# An antibody Fv against a lactococcin 972 family bacteriocin

## The starting design

The starting design was an antibody Fv whose heavy chain (HC) and light chain (LC) sat over two loops and the adjoining strands of its target, a lactococcin 972 family bacteriocin from Streptomycetaceae. Computation, not experiment, underlies every structure and every effect on binding described here.

Target sequence: MTFTINPSSKTMSPQRATESVGGGTWEYGSGIDGGSKSCWSNYVHPSLRHSATATIANAVDKEYADAGSWADAYVTAGLSYTCKAYWATY

Starting design: VH: QVQLQQSGAEVKKPGSSVKVSCKASGGTFNKNALSWVRQAPGQGLEWMGGILPRIGKTNYAQKFQGRVTITADESTSTAYMELSSLRSEDTAVYYCAQATKHTPAFKYWGKGTLVTVSS VL: SYVLTQPPSASGTPGQRVAISCSGSNSNVDIDGVHWYQQLPGAAPKLLIYSDDERPSGVPDRFSGSNSGTSASLAISRLQSEDEADYYCAARDYSLSVWVFGGGTKVTVL

Modelled complex:
């Protein structure tokens, strides 16, 4: 079982990234959605069951998916809070 | 529910290529890997390859590497399989199939496309 | 890659239980388990059992699956004439992300 924590973004600026990590593809970022801060974590692994997590303050979305399907997590909260994105395989 | 609609039957000559389409309706084309599986007359199922439509990443069975190209068009929710240098043993029904987020097996299947290779 | 081996045929009379085995050739790879497909004559395959023993919505409970390691089994209890079909096991080779199908088993209802 592998857990990896993304180095969190501490900035208010929109950020988007795509990385090959843990044998899968990870897309994550933060931005503005209707006056709120948005945070997303999307992960797909070709052969392992996996998850993606997005958090801001007390808002958490953790999504699981089987191999070959995207786990897409998304939350919003106040603009001053930090977006954190995570992925995991099982 | 998801439906996979495939293009019609084709008759091809040896040495030519065929391109079969698979259009998904009802939801989640870009969220799930899509595969191509063939079945020669009287034979079993044979996986050819698949694609992750959102990022275009492909994986092919070794037997077909170099002859098969799988592509996807997110805007039309359509996948394509092109098989080149056709031979008589490529005569088969070609299926598209798709797993889902919580079912790690082919839950959705197209009805198949018969490709006949004859001179 | 590895091979999944099934008996080429199986038979029973209505009301009987029929079991079909699926065994691997060289590997004990079992990440997502073994899946089973039914193919009626002239039709596309249909998912019957996934991940060894999970039954999709709409599949009758007389279809069941199990796995004891490198050998999986599909069982059809209370066999009915509409169960006459070809049955395929399948599994993913997790290291290569490829799919493998068994050779298929023709079930005949006598």
């Amino acid at each position: 079982m592998t857990f990896t924590i993304n180095p969190s973004s501490k900035t208010m600026s929109p950020q988007r990234a795509t990385e090959s990590v843990g044998g899968g593809t990870w897309e994550y970022g933060s931005g503005i959605d209707g006056g709120s801060k948005s945070c997303w974590s999307n992960y797909v692994h070709p052969s392992l069951r996996h998850s993606a997590t997005a958090t801001i303050a007390n808002a958490v979305d953790k999504e699981y998916a089987d191999a070959g399907s995207w786990a897409d997590a998304y939350v919003t909260a106040g603009l001053s809070y930090t977006c954190k994105a995570y992925w995991a395989t099982y | 529910q998801v439906q996979l609609q495939q293009s019609g039957a084709e008759v091809k000559k040896p040495g030519s290529s065929v391109k079969v389409s698979c259009k998904a309706s009802g939801g989640t084309f870009n969220k799930n890997a899509l595969s191509w599986v063939r079945q020669a007359p009287g034979q079993g199922l044979e996986w050819m390859g698949g694609i992750l439509p959102r990022i275009g990443k492909t994986n092919y069975a070794q037997k077909f590497q170099g002859r098969v190209t799988i592509t996807a068009d997110e805007s039309t929710s359509t996948a394509y399989m092109e098989l080149s240098s056709l031979r008589s043993e490529d005569t088969a029904v070609y299926y598209c199939a798709q797993a889902t987020k919580h079912t790690p097996a082919f839950k959705y299947w197209g009805k198949g496309t018969l490709v006949t290779v004859s001179s | 890659s590895y091979v999944l081996t099934q008996p080429p045929s199986a038979s029973g009379t209505p009301g009987q239980r029929v079991a079909i085995s699926c065994s691997g050739s060289n590997s004990n790879v079992d990440i997502d388990g073994v899946h089973w497909y039914q193919q009626l004559p002239g039709a596309a395959p249909k998912l019957l059992i996934y991940s060894d023993d999970e039954r999709p919505s709409g599949v009758p409970d007389r279809f069941s699956g199990s796995n004891s390691g490198t050998s999986a089994s599909l069982a059809i209890s209370r066999l009915q004439s509409e169960d006459e079909a070809d049955y395929y096991c399948a599994a993913r080779d997790y290291s290569l992300s490829v799919w493998v199908f068994g050779g298929g088993t023709k079930v005949t209802v006598l």

Numbering runs sequentially along each chain, and residues marked HC or LC belong to the binder.

The heavy chain held the target loop from Asp66 to Trp70. HC Lys31, Ala33 and Lys101 made backbone-to-backbone hydrogen bonds with target Trp70, Gly68 and Asp66, respectively. On either side, salt bridges joined HC Arg54 to target Asp72 and HC Lys101 to target Glu63. The light chain's CDR-L3 covered a second target loop, Pro46 to Leu48.

Each design was made from the best one so far, called the parent sequence, and compared with it.

## Design 1: LC R92W

LC Arg92, in CDR-L3, hydrogen-bonded to the backbone of target Pro46 and rested against Ser47. Against the parent sequence, LC R92W likely lost on binding by a wide margin. No reliable pose emerged, but a rigid indole may have been a poor substitute for a long, flexible hydrogen-bond donor.

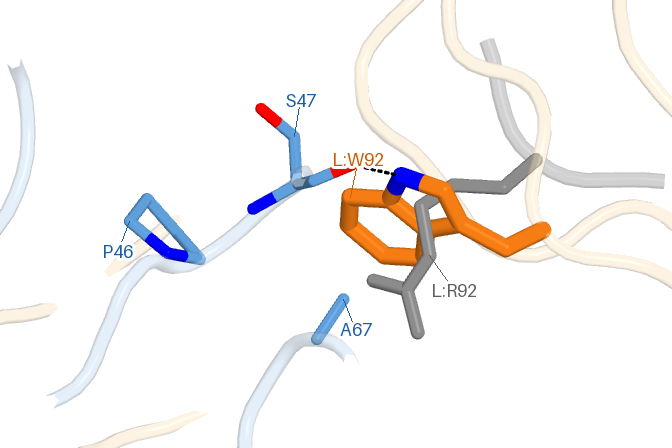
LC R92W is shown with the old side chain in gray, the new one in orange, and target Pro46, Ser47 and Ala67 in blue. In every panel, a dashed line is a polar contact in that particular model; the description keeps to bonds found in a majority of the models.

## Design 2: LC R92L and LC S97T

LC Arg92 and LC Ser97 both contacted target Pro46. When R92L and S97T were introduced, the predicted verdict was severe impairment. The complex could not be modelled with confidence. Leucine has no side-chain donor and threonine adds a branch, so either change could have contributed.

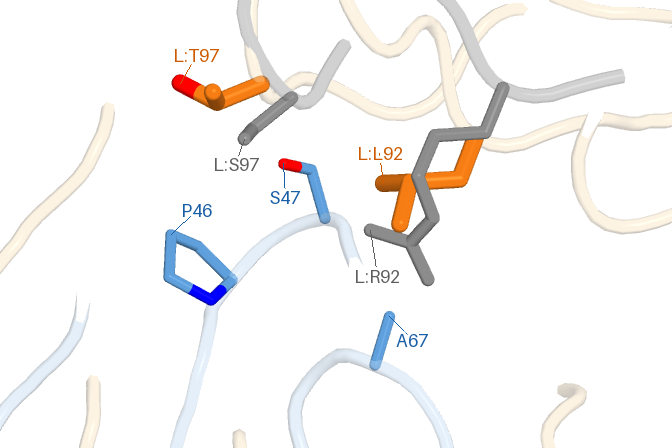
LC R92L and S97T are shown with target Pro46, Ser47 and Ala67.

## Design 3: HC K31F

HC Lys31, in CDR-H1, paired its backbone with that of target Trp70. For K31F, the predicted call was greatly reduced binding. The new contacts were uncertain. Phenylalanine can make the same backbone bond, so the side chain probably mattered, perhaps because lysine complemented the nearby target Asp72.

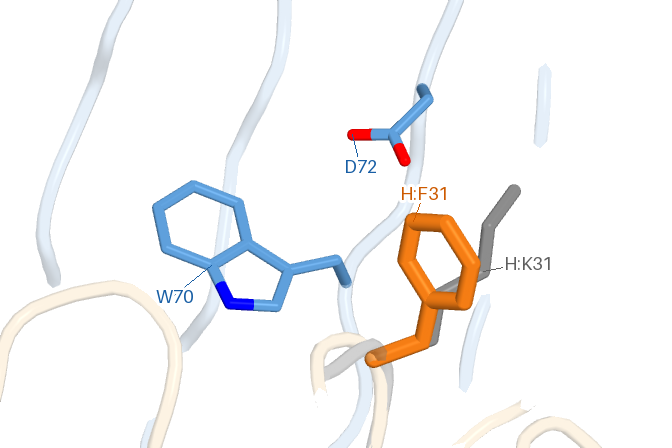
HC K31F is shown with target Trp70 and Asp72.

## Design 4: HC P104E

P104E replaced HC Pro104, a CDR-H3 residue lying against target Asp66. The computed verdict was a large loss, with no dependable pose. Glutamate may have repelled the aspartate, and removing the proline ring may have loosened CDR-H3.

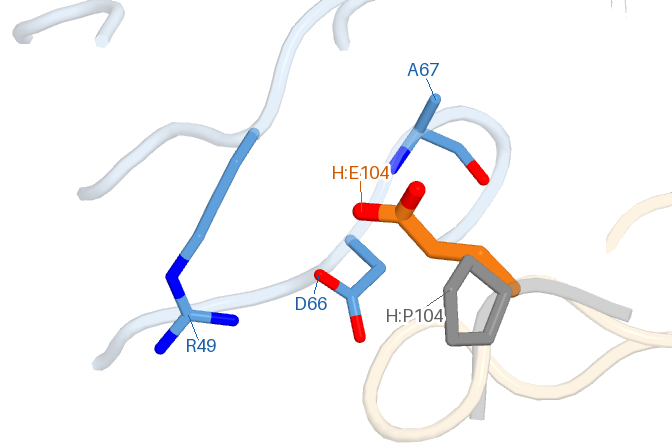
HC P104E is laid onto the parent's pose beside target Arg49, Asp66 and Ala67.

## Design 5: HC N32L and LC S97Y

HC Asn32, in CDR-H1, hydrogen-bonded to target Ser69, while LC Ser97 touched target Pro46. Relative to the parent sequence, the design with N32L and S97Y probably bound far worse. Its placement was unresolved. Losing a polar group and crowding a small site were both plausible causes, and the pair could not separate them.

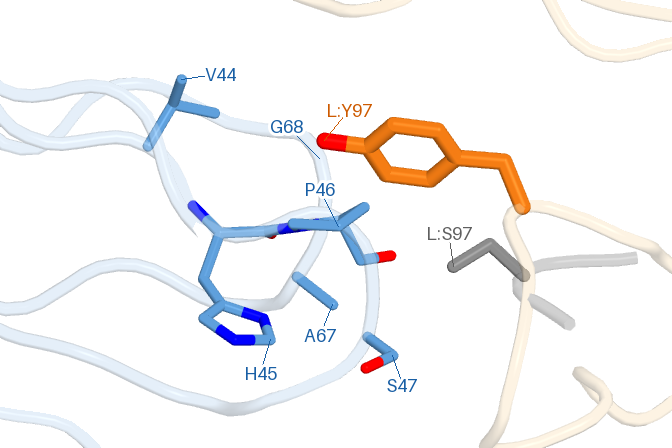
LC S97Y is shown with target Val44 to Ser47, Ala67 and Gly68.

## Design 6: LC R92Y and LC S97M

R92Y and S97M replaced the two LC residues that met target Pro46. Put simply, the binder was predicted to stick much less tightly. No convincing arrangement was found, although the result hinted that extra hydrophobic surface could not stand in for the original polar pair.

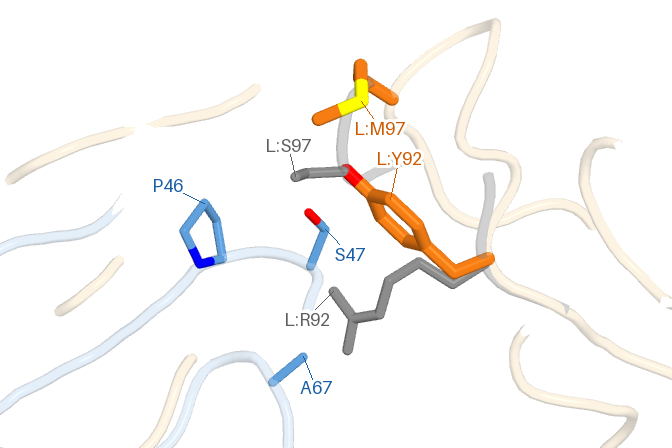
LC R92Y and S97M are laid onto the parent's pose near target Pro46, Ser47 and Ala67.

## Design 7: HC T100F

HC Thr100, in CDR-H3, used its backbone to hydrogen-bond to target Ser69. Against the parent sequence, T100F likely lost on binding. The pose was uncertain, but a bulky ring may have been hard to accommodate where the backbone approached the target so closely.

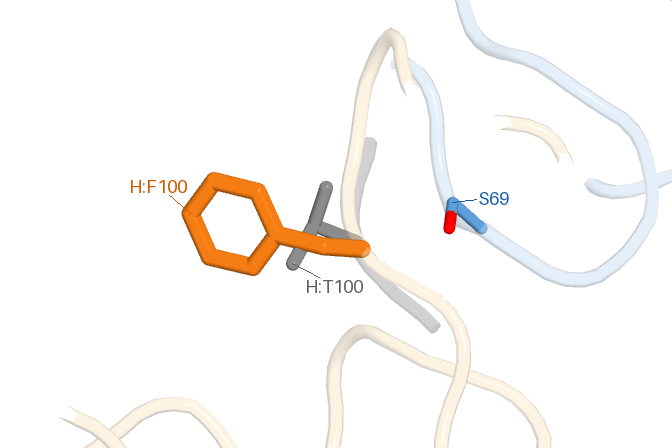
HC T100F is shown with target Ser69.

## Design 8: HC I55Y and LC Y94D

HC Ile55, in CDR-H2, lay against target Thr25 and Trp70. LC Tyr94 touched target Leu48 and bonded through its backbone to Ser47. With I55Y and Y94D introduced, binding was expected to be badly impaired. No trustworthy contacts could be assigned. Tyrosine might have crowded the first site, or the short, charged aspartate might have covered the target leucine poorly.

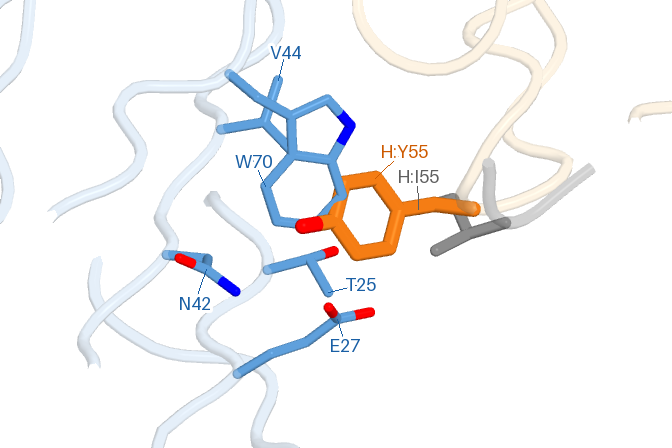
HC I55Y is laid onto the parent's pose among target Thr25, Glu27, Asn42, Val44 and Trp70.

## Design 9: LC Y94R

Y94R changed only LC Tyr94, the CDR-L3 partner of target Ser47 and Leu48. The predicted call was enhanced binding, and this design became the parent sequence.

LC Arg94 kept the backbone bond to target Ser47 and now leaned on both Ser47 and Leu48, while LC Ser97 lost its packing with target Pro46. Arginine's long hydrocarbon stem can pack while its charged tip stays solvated, which may have suited this partly polar loop.

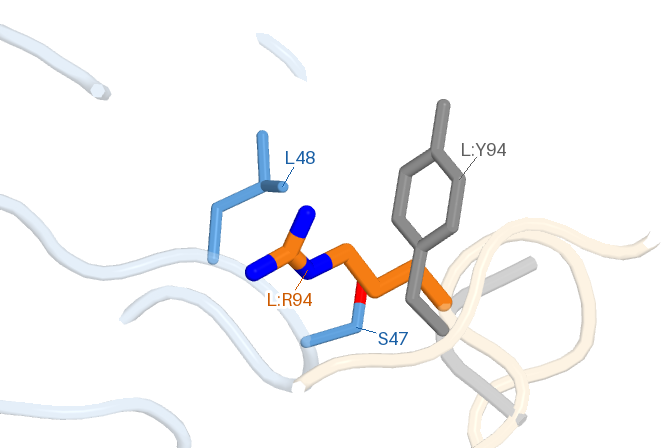
LC Y94R is shown with target Ser47 and Leu48.

## Design 10: HC N32D and HC A33V

HC Asn32 bonded to target Ser69, and HC Ala33 sat against target Gly68 with their backbones hydrogen-bonded. For N32D with A33V, the computed verdict was a heavy loss, and the binding geometry was unclear. Aspartate may have brought an unwelcome charge, or valine may have pushed the backbones apart.

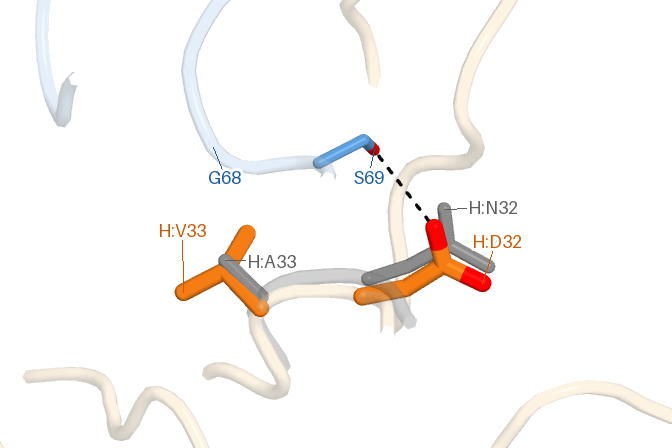
HC N32D and A33V are shown with target Gly68 and Ser69.

## Design 11: HC P104K

P104K put a positive charge where HC Pro104 had touched target Asp66. Relative to the parent sequence, it probably bound far worse, and it gave no reliable pose. Since both charges had now fared badly, loss of proline's shape or rigidity seemed a better explanation than repulsion.

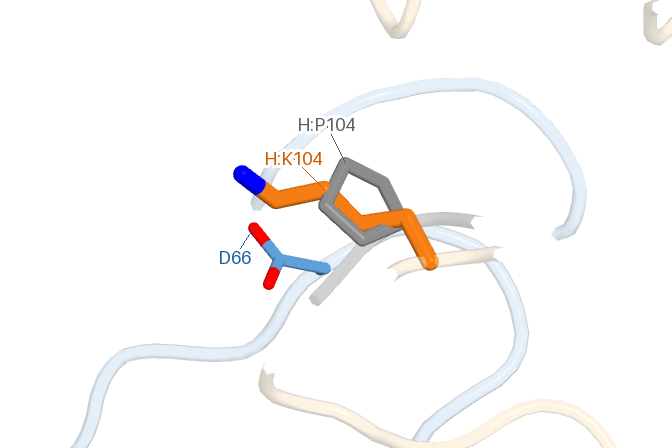
HC P104K is shown with target Asp66.

## Design 12: LC R92A and LC R94L

R92A and R94L removed both LC arginines that covered target Pro46 to Leu48. In short, the binder was expected to hold on much more weakly. It could not be placed confidently. Shortening these side chains and removing their charges may have weakened the grip of CDR-L3, though each change's share was unknown.

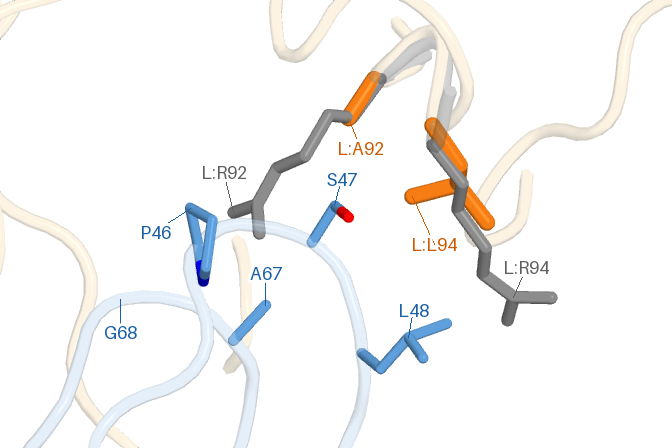
LC R92A and R94L are laid onto the parent's pose near target Pro46 to Leu48, Ala67 and Gly68.

## Design 13: HC P104R and LC S97T

HC Pro104 rested on target Asp66, whereas LC Ser97 by now only grazed target Pro46 and Ser47. Against the parent sequence, P104R with S97T likely lost heavily on binding. No clear pose emerged. The result fitted a need for proline, although a cost from the threonine could not be excluded.

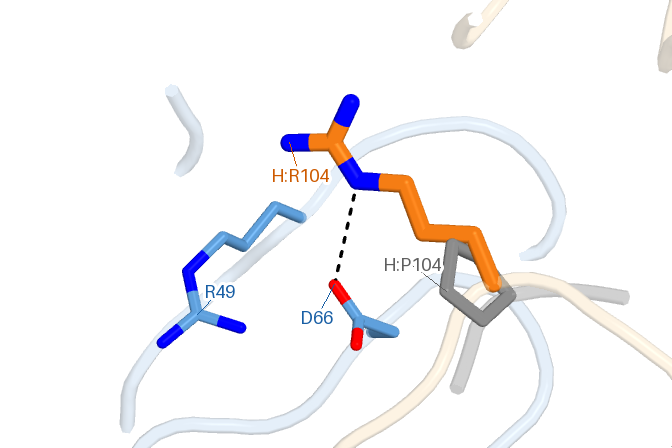
HC P104R is shown with target Arg49 and Asp66.

## Design 14: HC N32P

HC Asn32 supplied a hydrogen bond to target Ser69. When N32P was introduced, the modelled verdict was severe impairment.

HC Pro32 merely brushed target Gly68 and Ser69. In addition, HC Leu52 lost its packing with target Gly68, and HC Lys101 lost a backbone bond to target Ser69. Proline lacks a donor and restricts the backbone, so it may have disturbed the seating of all three heavy-chain loops.

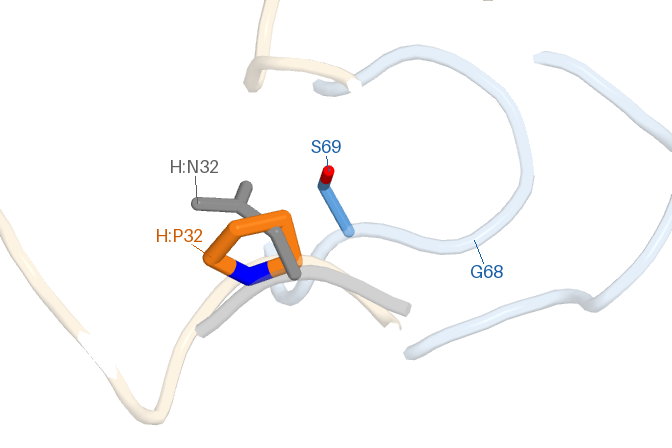
HC N32P is shown with target Gly68 and Ser69.

## Design 15: HC I55L and HC A99N

HC Ile55 touched target Thr25 and Trp70, while HC Ala99, in CDR-H3, had no consistent target contact. For I55L with A99N, the predicted call was enhanced binding, and both changes entered the parent sequence.

HC Leu55 kept the same partners. HC Asn99 added hydrogen bonds to the backbone of target Ala67 and to Ser69, while HC Leu52 lost its packing with target Val44. The longer, polar side chain at HC 99 offered a plausible explanation, but neither change was tested alone.

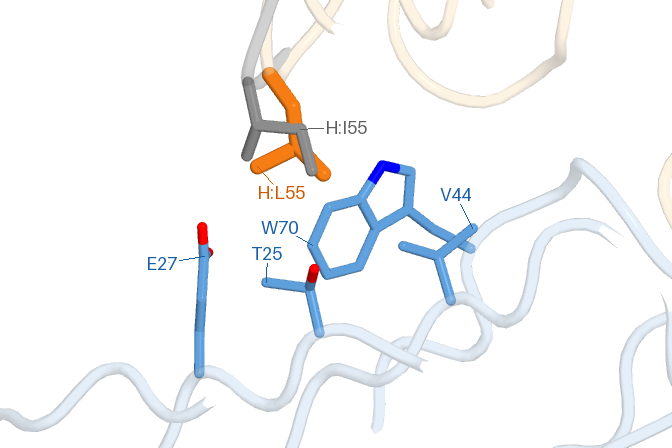
HC I55L is shown with target Thr25, Glu27, Val44 and Trp70.

## Design 16: HC N32H

N32H replaced HC Asn32, which was still bonded to target Ser69. The computed verdict was a gain, and the change was carried forward.

HC His32 preserved that bond, and HC Leu52 regained its contact with target Val44. Histidine offers a donor and an acceptor on a flat ring, which may have retained the polar interaction while settling the neighbouring loop more favorably.

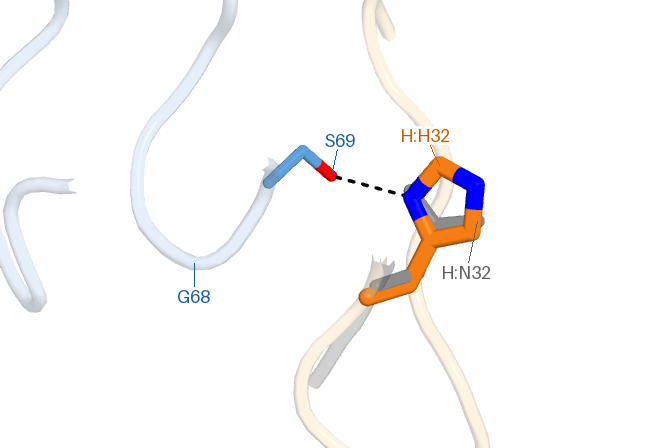
HC N32H is shown with target Gly68 and Ser69.

## Design 17: HC T103I

HC Thr103, in CDR-H3, made a backbone hydrogen bond to target Asp66. Relative to the parent sequence, T103I probably bound about the same, and it was not kept. HC Ile103 made only glancing contact with the aspartate. The bond may have been dispensable because HC Lys101 and Pro104 also held that residue.

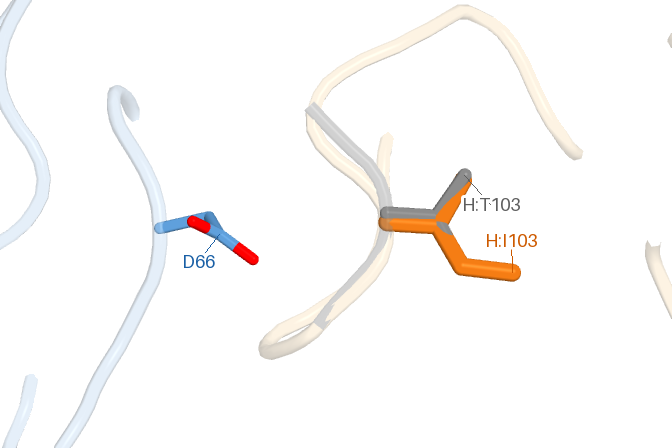
HC T103I is shown with target Asp66.

## Design 18: HC L55I and HC T100S

HC Leu55 lay against target Thr25 and Trp70, and the backbone of HC Thr100 bonded to target Ser69. Put simply, L55I with T100S was predicted to leave the binder sticking about as before, so the parent sequence stayed.

Both new residues kept those contacts, although HC Asn99 lost its bond to target Ser69 and LC Arg94 its packing with target Leu48. Unless opposing effects cancelled, both conservative swaps were tolerated. That pointed indirectly toward HC A99N as the source of the gain in design 15.

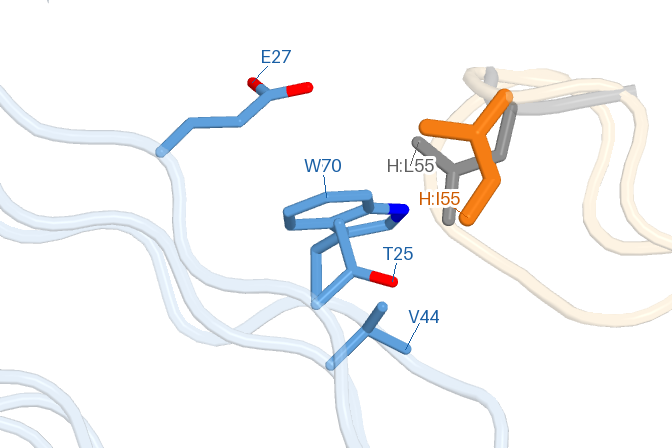
HC L55I is shown with target Thr25, Glu27, Val44 and Trp70.

## The final design

The best overall was design 16, carrying LC Y94R and HC N32H, I55L and A99N. It was predicted to bind far better than the start, with moderate confidence in the modelled interface.

Final design: VH: QVQLQQSGAEVKKPGSSVKVSCKASGGTFNKHALSWVRQAPGQGLEWMGGILPRLGKTNYAQKFQGRVTITADESTSTAYMELSSLRSEDTAVYYCAQNTKHTPAFKYWGKGTLVTVSS VL: SYVLTQPPSASGTPGQRVAISCSGSNSNVDIDGVHWYQQLPGAAPKLLIYSDDERPSGVPDRFSGSNSGTSASLAISRLQSEDEADYYCAARDRSLSVWVFGGGTKVTVL

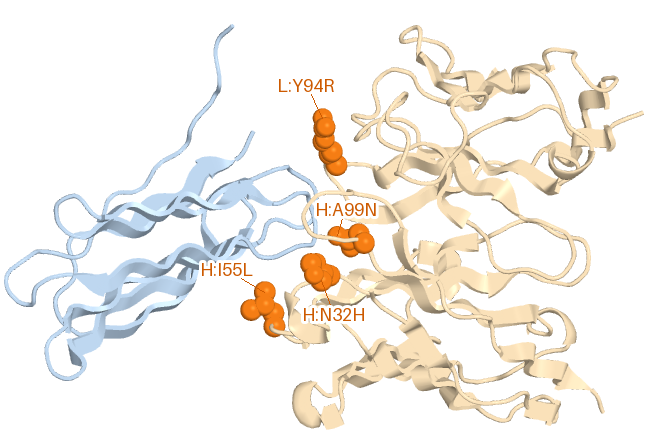
The whole final complex is shown with the target in pale blue, the binder in pale orange, and side chains that differ from the start as orange spheres.

## What this target wants from a binder

The predictions favored a close, hydrogen-bonded fit to the target loop from Asp66 to Trp70. Backbone bonds from HC Lys31, Ala33, Thr100 and Lys101 formed its base. HC 32 did best with histidine, and the best design had asparagine at HC 99, both polar side chains that reached target Ser69.

Around that core, the favored design set positive residues against target acids: HC Lys31 and Arg54 at Asp72, and HC Lys101 at Glu63. Aliphatic side chains at HC 52 and 55 covered target Val44, Thr25 and Trp70, with leucine or isoleucine apparently acceptable at HC 55. On the second target loop, around Ser47, the predictions preferred arginine at both LC 92 and LC 94.

They argued against charged replacements for HC Pro104, proline at HC 32, phenylalanine at HC 31 or 100, and tryptophan at LC 92. Small residues at HC 33 and LC 97 remained the cautious choice, although larger ones were tried only alongside other changes.